# Changing a nanobody against the signal recognition particle 19 kDa protein

The target is the signal recognition particle 19 kDa protein from a Thermoproteota archaeon.

Target sequence: MKVRDFIIIWPVYLEASLSRKEGRRVPLKIAIEKVKIEEIALAASQLNYKVEIIPDKAYPRCWWIKGCVKLYPKKEKKNDLLKKIAIRIKENRSKSILRHSFR

Starting nanobody, numbered sequentially rather than by an antibody scheme: DVQLVESGGGLVQPGGSLRLSCAASESIDSFYAMAWYRQGPGEQRELVAVIFSPGRTYYADSVKGRFTISRDNAKNMVYLLMSNLRPEDTAVYYCNRLSGDPWGQGTQVTVSS

Predicted starting complex, target first:
């Protein structure tokens, strides 16, 4: 199977402060407030994806939100993956994994 | 494109310490993430620690509190300080940019009495 098949995840897809019209692709219940590209990359790696971070790329309608993450290989539908990533980010935040590393 | 070479592995007794090093062939100033992975015998490669450019770090639950990732941009080096080592930490350790391929040769860490 080719590893070049991939999914692009934009922070806009997961951002709780954005409407679906503005680009959110997950239900508000599981959306993430002020989601960071690092959180997406970490969650994807925990789900056993190979991760490529592109920190400077802007989403067209939300230019102030920089970056995206490419995930390899494409092994599930994008919307199913987005939900898994959002849930993993919420789990990581509740465990304070990133915040704990700074204490 | 960038060559990453791991070193510093060895045989150590339980409770011991090692510092792994990752030397980059190019400047690491622009790398958004640097990570350590490990792969035990017959296991899949697993993420151990990540350091992001803003300074945030992540550690797998199995090593949290025992391992410290750091980077020295002036020396183009990434480190993994491992303390209170246990037999289950036995693995080949790899440095990577979270990008997957290519992987280096890794450095073997063996924790055994």
């Amino acid at each position: 199977m080719k590893v070049r098949d991939f999914i692009i995840i934009w922070p806009v897809y997961l951002e709780a402060s954005l409407s679906r019209k503005e680009g959110r692709r997950v239900p508000l219940k599981i959306a993430i407030e002020k989601v960071k590209i690092e959180e997406i990359a970490l969650a994807a790696s925990q789900l056993n994806y190979k991760v490529e971070i592109i920190p400077d790329k802007a989403y067209p309608r939300c230019w102030w939100i920089k970056g995206c993450v490419k995930l390899y290989p494409k092994k599930e539908k994008k919307n199913d993956l987005l939900k898994k990533i959002a849930i993993r980010i919420k789990e990581n935040r509740s465990k304070s994994i990133l915040r704990h590393s700074f204490r | 494109d960038v060559q990453l070479v791991e070193s510093g592995g060895g045989l150590v007794q339980p409770g011991g310490s090692l510092r792994l090093s990752c030397a980059a062939s190019e400047s690491i100033d622009s790398f958004y993430a640097m990570a350590w992975y490990r792969q035990g015998p017959g296991e899949q490669r697993e993420l151990v620690a990540v350091i992001f450019s803003p300074g945030r770090t992540y550690y797998a639950d199995s090593v949290k509190g025992r391992f410290t990732i750091s980077r020295d941009n002036a020396k183009n080096m990434v480190y993994l300080l491992m303390s209170n080592l246990r037999p289950e930490d036995t693995a080949v350790y790899y440095c990577n940019r979270l990008s997957g391929d290519p992987w280096g040769q890794g450095t073997q860490v063996t924790v055994s009495s």

All structures and outcomes here are computed predictions, untested by experiment.

## 1. R56Q/G100W

The binder's R56, in CDR2, forms a salt bridge with target E38 and rests against F102, but lies near the like-charged K36. Its G100, in CDR3, grazes target K50. What is the expected binding outcome of R56Q/G100W?

Probably improved binding, so this mutant becomes the parent. Q56 hydrogen-bonds to E38, while W100 lies along target K50, V51 and E52 and bonds to the V51 backbone. Binder Y37 gains a hydrogen bond to target S45, and binder D101 loses its salt bridge to K50. Relieved repulsion or added packing could explain the gain.

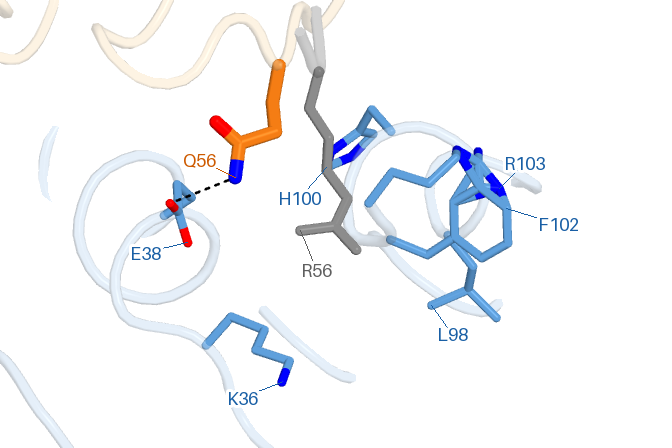
R56Q near target K36, E38 and F102, with the old side chain gray, the new one orange and target residues blue. In every panel, a dashed line is a polar contact in that particular model; the discussion ignores those that don't recur across predictions.

## 2. R97T/L98M

In CDR3, binder R97 brushes target V51, while binder L98 touches S45 and V51 and pairs backbones with V51. Is R97T/L98M predicted to enhance binding?

No, binding looks about the same, and the parent stays. T97 has no steady contact, but M98 keeps the pairing and packing with V51, which may matter more than the lost hydrogen bonds of binder Y37 and W100.

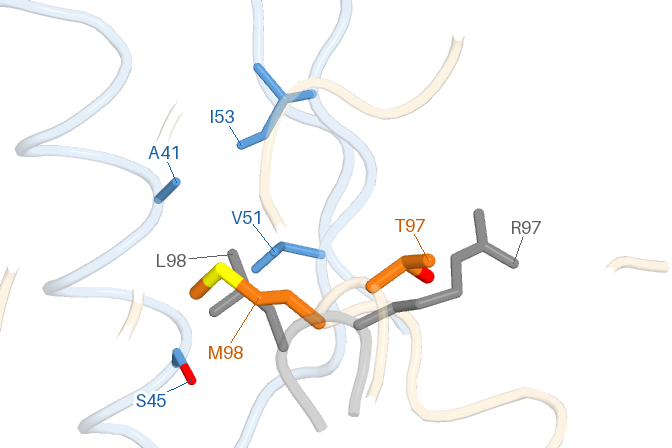
R97T and L98M with target A41, S45, V51 and I53.

## 3. Y32F/T57I

Binder Y32, in CDR1, nestles against target I37, E38, I53 and P55 and hydrogen-bonds to E38. Binder T57, in CDR2, has no lasting contact. How is predicted binding affected by Y32F/T57I?

Negatively, so the parent is kept. F32 keeps the same neighbors but lacks the hydroxyl that bonds to E38, a plausible cause. I57 reaches target S101, and at target K50 the binder trades W100's packing for D101's salt bridge.

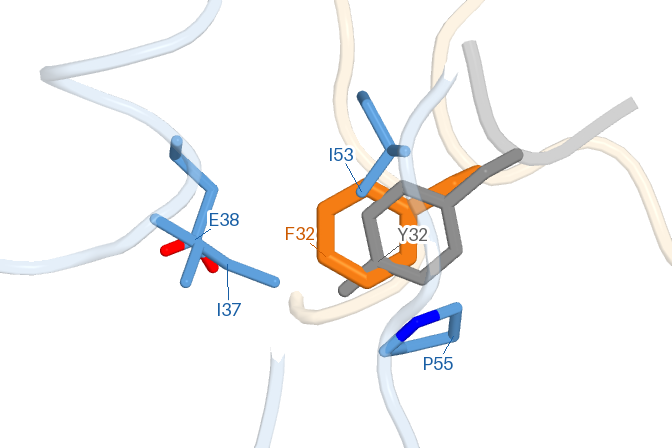
Y32F among target I37, E38, I53 and P55.

## 4. Y58G/L98I

Binder Y58, in CDR2, leans on L42 in a target helix, and binder L98 touches S45 and pairs backbones with V51. Does Y58G/L98I make the modelled association less stable?

Yes, it becomes less stable, and both changes are dropped. G58 only skims target I97 and L98, while binder I98 touches V51 without the backbone bond. Either the missing ring or the broken pairing could be responsible.

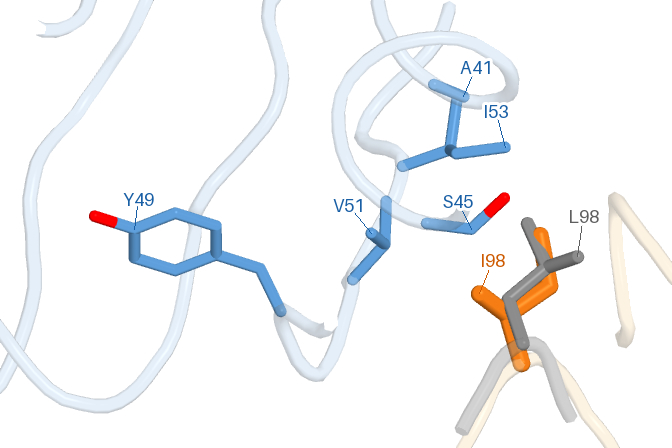
L98I beside target S45, V51 and I53.

## 5. F52K/W100Y

Binder F52, in CDR2, sits against target E38 and I53, and binder W100 covers K50 through E52. Would the nanobody be expected to bind better or worse after F52K/W100Y?

Much worse, and the parent stands. The mutant cannot be placed reliably on the target. A charged lysine may suit the nonpolar I53 poorly, though the tyrosine's share is unknown.

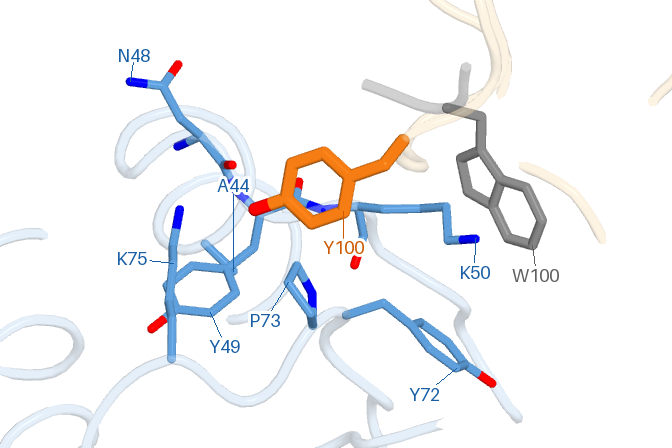
W100Y laid onto the parent's pose, near target Y49, K50 and Y72.

## 6. Y58I/L98I

Binder Y58 contacts target L42, and binder L98 meets S45 and the V51 backbone. Is Y58I/L98I predicted to bind worse than the parent?

Yes, far worse, and it is discarded. No trustworthy pose emerges. Isoleucine branches close to the backbone and may hinder strand pairing at binder position 98. Since mutant 4 also carries L98I, the steeper fall suggests that position 58 matters too.

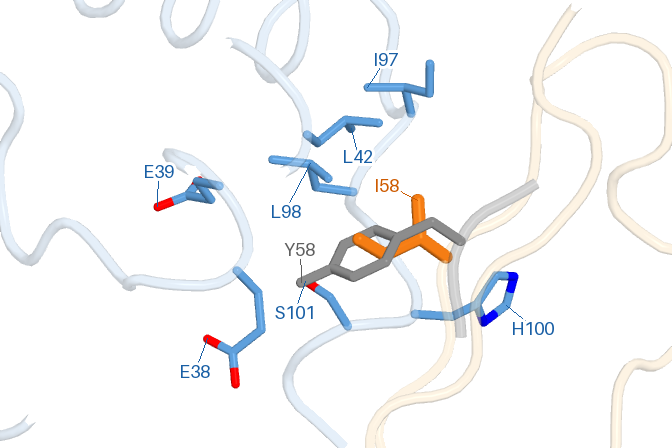
Y58I near target E38, L42 and I97.

## 7. Y58D/S99W

Binder Y58 rests on target L42, while binder S99, in CDR3, lightly touches S45, Y49 and K50. What binding outcome is expected from Y58D/S99W?

Probably greatly diminished binding, so the parent remains. The binding arrangement is too uncertain to read. Aspartate would bring charge to a nonpolar spot, and tryptophan might crowd the target's strand.

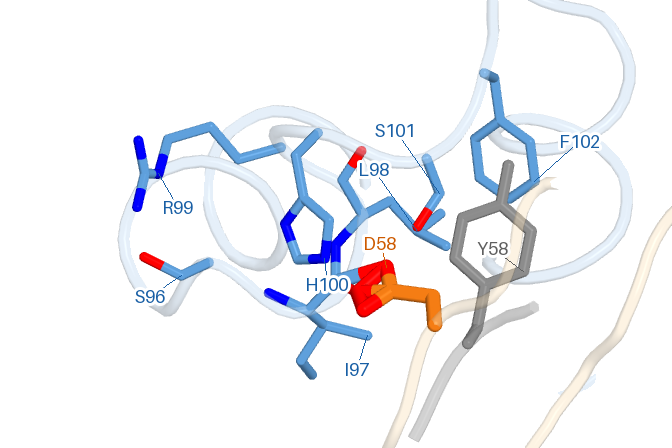
Y58D beside the target loop from S96 to F102.

## 8. Q56L/T57L

Binder Q56 hydrogen-bonds to target E38, and the neighboring T57 makes no steady contact. Does Q56L/T57L enhance predicted binding?

Yes, and this mutant becomes the parent. L56 lies against E38 and L57 against target S101, although binder Y37 loses its bond to S45. Nonpolar packing by one or both leucines seems to outweigh the lost hydrogen bonds.

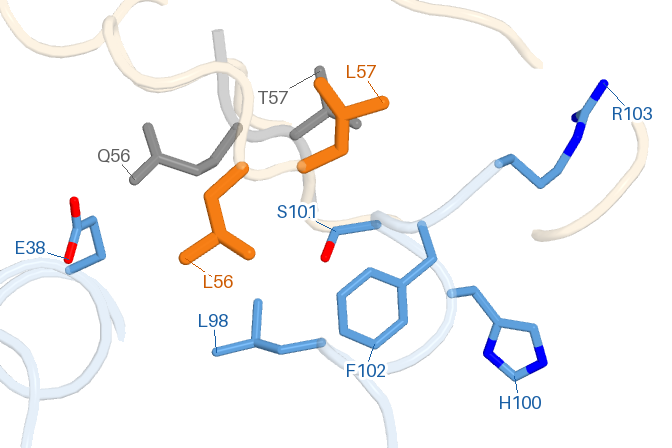
Q56L and T57L with target E38, H100 and S101.

## 9. Y32L/S99R

Binder Y32 touches target I37, E38, I53 and P55 and bonds to E38. Binder S99 now rests against target K50. How does Y32L/S99R affect computed binding?

Negatively, and the parent is retained. L32 reaches only I53 and P55, and binder F52 loses touch with I53. The new arginine spreads over target N48, Y49 and K50, but this probably cannot make up for thinner packing around E38 and I53.

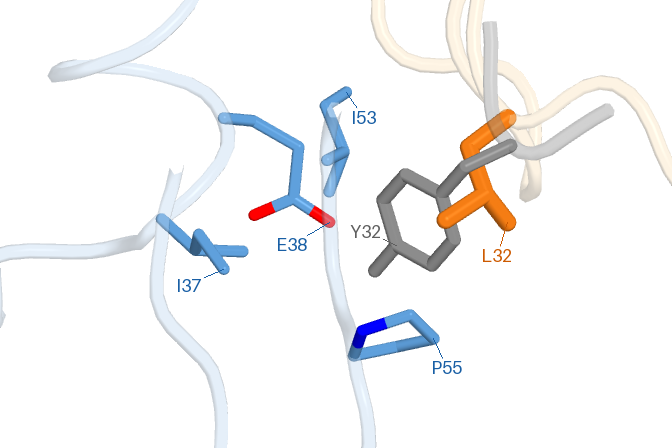
Y32L among target I37, E38, I53 and P55.

## 10. G55E/S99T

Binder G55, in CDR2, just reaches target S101, and binder S99 contacts K50. Is G55E/S99T predicted to make the association less stable?

Yes, so neither change is kept. E55 merely grazes target H100, and T99 grazes V51. Binder L57 leaves S101 and W100 loses its hold on V51 and E52, although D101 regains its salt bridge. Bulkier side chains may unsettle both binder loops.

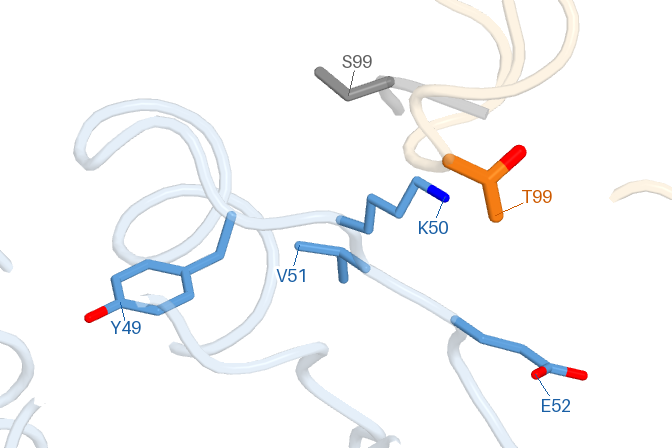
S99T beside target Y49, K50, V51 and E52.

## 11. P54Y/W100R

Binder P54, in CDR2, brushes target E38. Binder W100 lies on K50 and E52 and bonds to the V51 backbone. Should P54Y/W100R bind better or worse in the prediction?

Worse, apparently, and the parent stays. Y54 meets target S96, while R100 forms a salt bridge with E38 and touches I53, suggesting a shifted pose. Binder L98 loses V51 and F52 loses I53, which may cost more than the salt bridge brings.

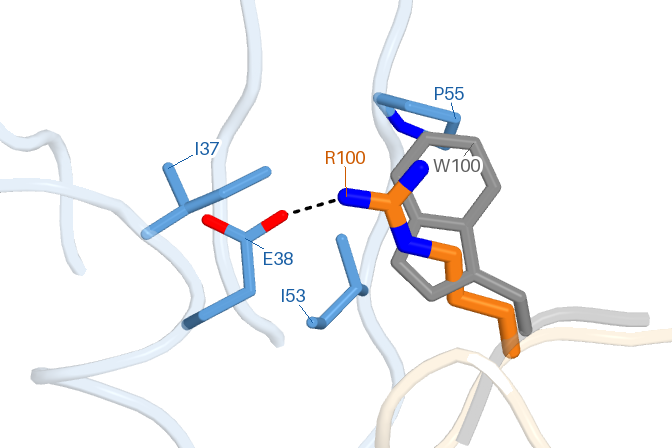
W100R near target E38 and I53, with the parent laid onto the mutant's pose.

## 12. F52P/Y58W

Binder F52 contacts target E38 and I53, and binder Y58 contacts L42 and I97. Is F52P/Y58W worse than the parent in predicted binding?

Yes, by a wide margin, so it is set aside. It finds no dependable position on the target. Proline removes an aromatic ring and may distort CDR2, while tryptophan may be too large for its site.

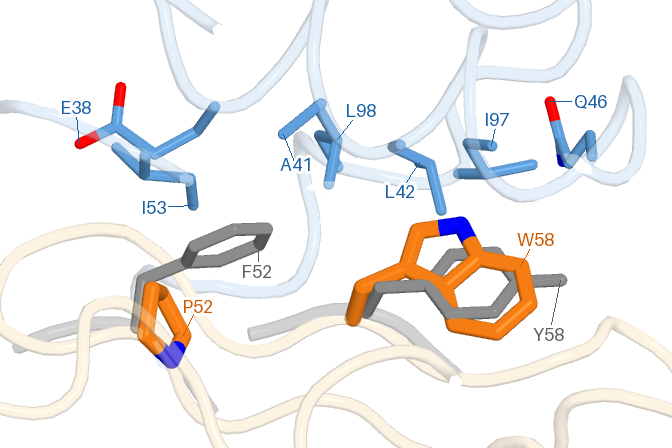
F52P and Y58W laid onto the parent's pose, near target E38, L42, I53 and I97.

## 13. Y32W/S99D

Binder Y32 fits against target I37, E38, I53 and P55 and bonds to E38, while binder S99 touches K50. What is the expected effect of Y32W/S99D on binding?

Probably much weaker binding, leaving the parent in place. W32 still bonds to E38 but packs only with I53 and P55. D99 hardly reaches K50, which pairs with binder D101 instead. Poorer ring fit may contribute, but the contacts do not explain so large a drop.

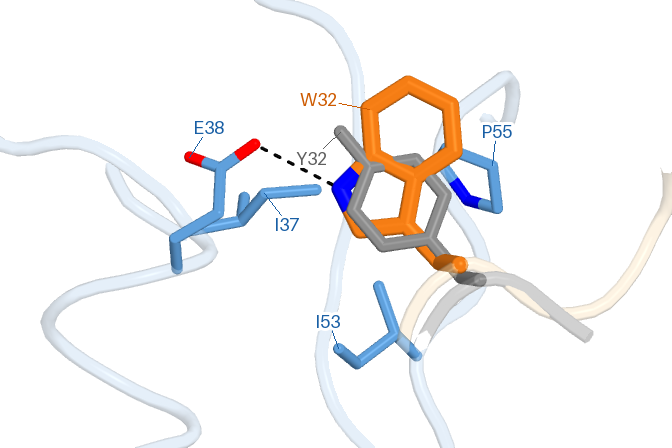
Y32W among target I37, E38, I53 and P55.

## 14. F52H/G55E

Binder F52 presses against target E38 and I53, and binder G55 skims S101. Is F52H/G55E expected to enhance binding?

No, it sharply reduces predicted binding and is dropped. The modelled complex is too uncertain to assign contacts. Histidine may be too polar to replace phenylalanine, though G55E also featured in the weaker mutant 10.

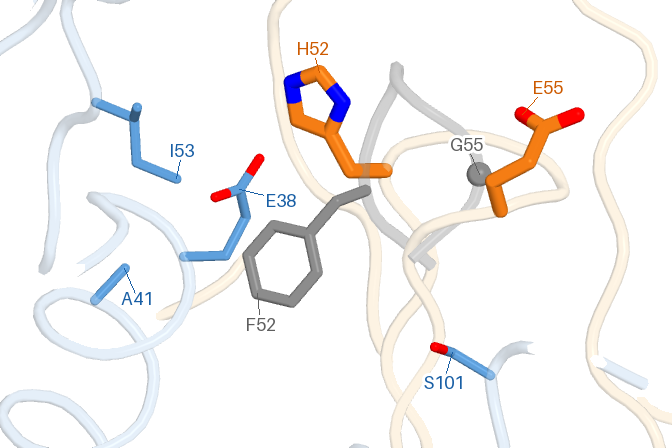
F52H and G55E laid onto the parent's pose, near target E38, I53 and S101.

## 15. P54F/L57E

Binder P54 lightly contacts target E38, and binder L57 rests on S101. How is modelled binding affected by P54F/L57E?

Negatively, so the parent carries on. F54 makes a backbone hydrogen bond with target H100. E57 pairs backbones with target R99 and both touches and bonds to S101. These added contacts do not explain the decline, but losing proline's rigidity might.

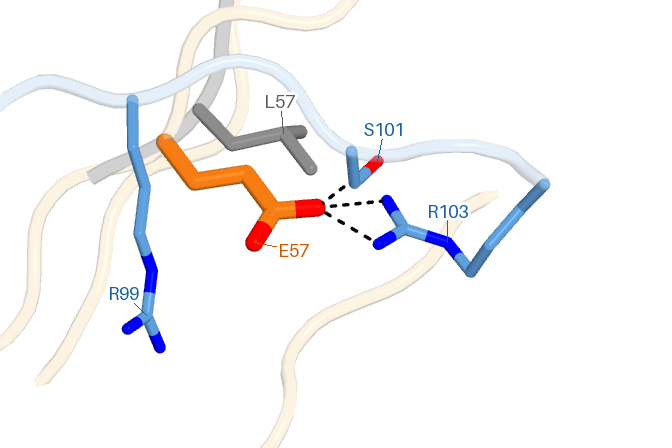
L57E with target R99, S101 and R103.

## 16. F52V/R97T

Binder F52 lies against target E38 and I53, while binder R97 grazes V51. Does F52V/R97T make the computed association less stable?

Yes, far less stable, and the parent is kept. No credible pose is found. R97T was tolerated in mutant 2, so suspicion falls on valine, which is nonpolar but probably too short to fill the ring's place.

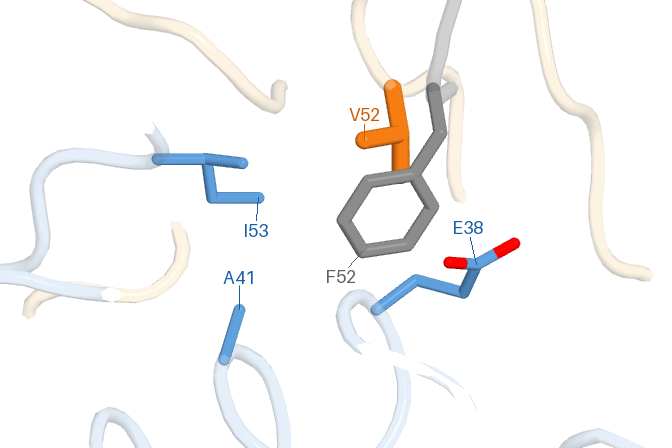
F52V near target E38, A41 and I53.

## 17. L57Y/R97L

Binder L57 touches target S101, and binder R97 has a glancing contact with V51. Would predicted binding be better or worse after L57Y/R97L?

Worse, apparently, so both changes are left behind. Y57 keeps the S101 contact and pairs backbones with target R99, while binder L97 still only brushes V51. The contacts reveal no clear cause.

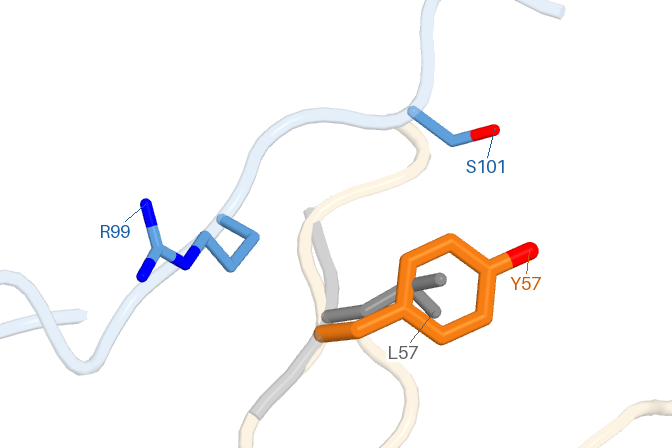
L57Y with target R99 and S101.

## 18. Y59H/W100G

Binder Y59, in CDR2, has no steady target contact. Binder W100 covers target K50 and E52 and bonds to the V51 backbone. Is Y59H/W100G predicted to bind worse than the parent?

No, it is predicted to bind better and becomes the parent. H59 makes no steady contact, and G100 only grazes K50. However, binder D101 recovers its salt bridge with K50, and F52 gains target A41. Removing the bulky ring may let the binder settle differently, or H59 may act indirectly. The tryptophan from mutant 1 appears dispensable.

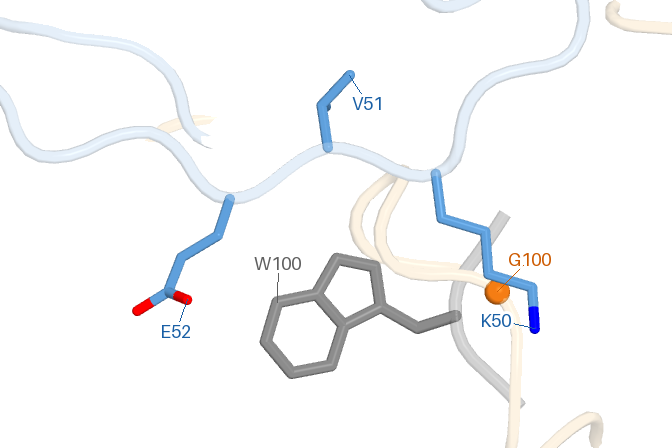
W100G beside target K50, V51 and E52.

## 19. Y32F/R97G

Binder Y32 contacts target I37, E38, I53 and P55 and hydrogen-bonds to E38, while binder R97 skims V51. What binding outcome is expected for Y32F/R97G?

Probably diminished binding, so the parent stands. G97 has no steady contact. As in mutant 3, F32 keeps the packing but loses the E38 bond. The repeat points toward the hydroxyl, although glycine could also loosen CDR3.

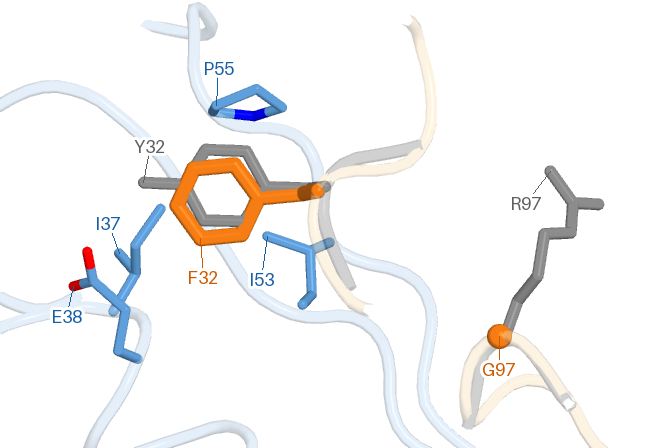
Y32F and R97G, with target I37, E38, I53 and P55.

## What the predictions favor

Mutant 18 is the best design, differing from the start by R56L/T57L/Y59H. It is predicted to bind far better than the starting nanobody, with a moderately confident interface.

Final sequence: DVQLVESGGGLVQPGGSLRLSCAASESIDSFYAMAWYRQGPGEQRELVAVIFSPGLLYHADSVKGRFTISRDNAKNMVYLLMSNLRPEDTAVYYCNRLSGDPWGQGTQVTVSS

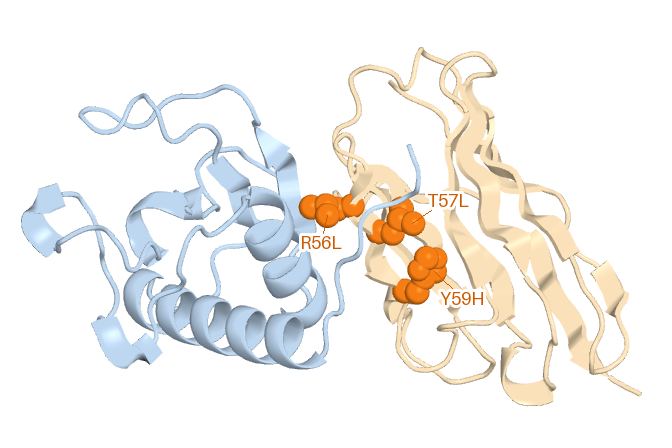
The final complex, with the target pale blue, the binder pale orange and side chains that differ from the start as orange spheres.

The predictions favor aromatic side chains over the target's helix and adjoining strand. Binder Y32 covers target I37, I53 and P55 and bonds to E38. Binder F52 meets target E38, A41, I53 and L98, and binder Y58 lies on L42 and I97. Every mutant replacing one of these rings fares worse, though each carries a second change.

In CDR2, leucines are favored at binder positions 56, against target E38 and H100, and 57, against S101. The backbones of binder G55 and L57 pair with target S101 and R99, respectively. In CDR3, binder position 98 should keep its backbone pairing with target V51, as leucine and methionine do. A small serine suits position 99, glycine suffices at 100, and D101 supplies an acidic partner for target K50.

The predictions argue against losing the hydroxyl of binder Y32, replacing F52 or Y58, and putting isoleucine at 98. They also discourage aromatic rings in place of P54 and glutamate in place of G55. Extra contacts alone do not promise stronger predicted binding.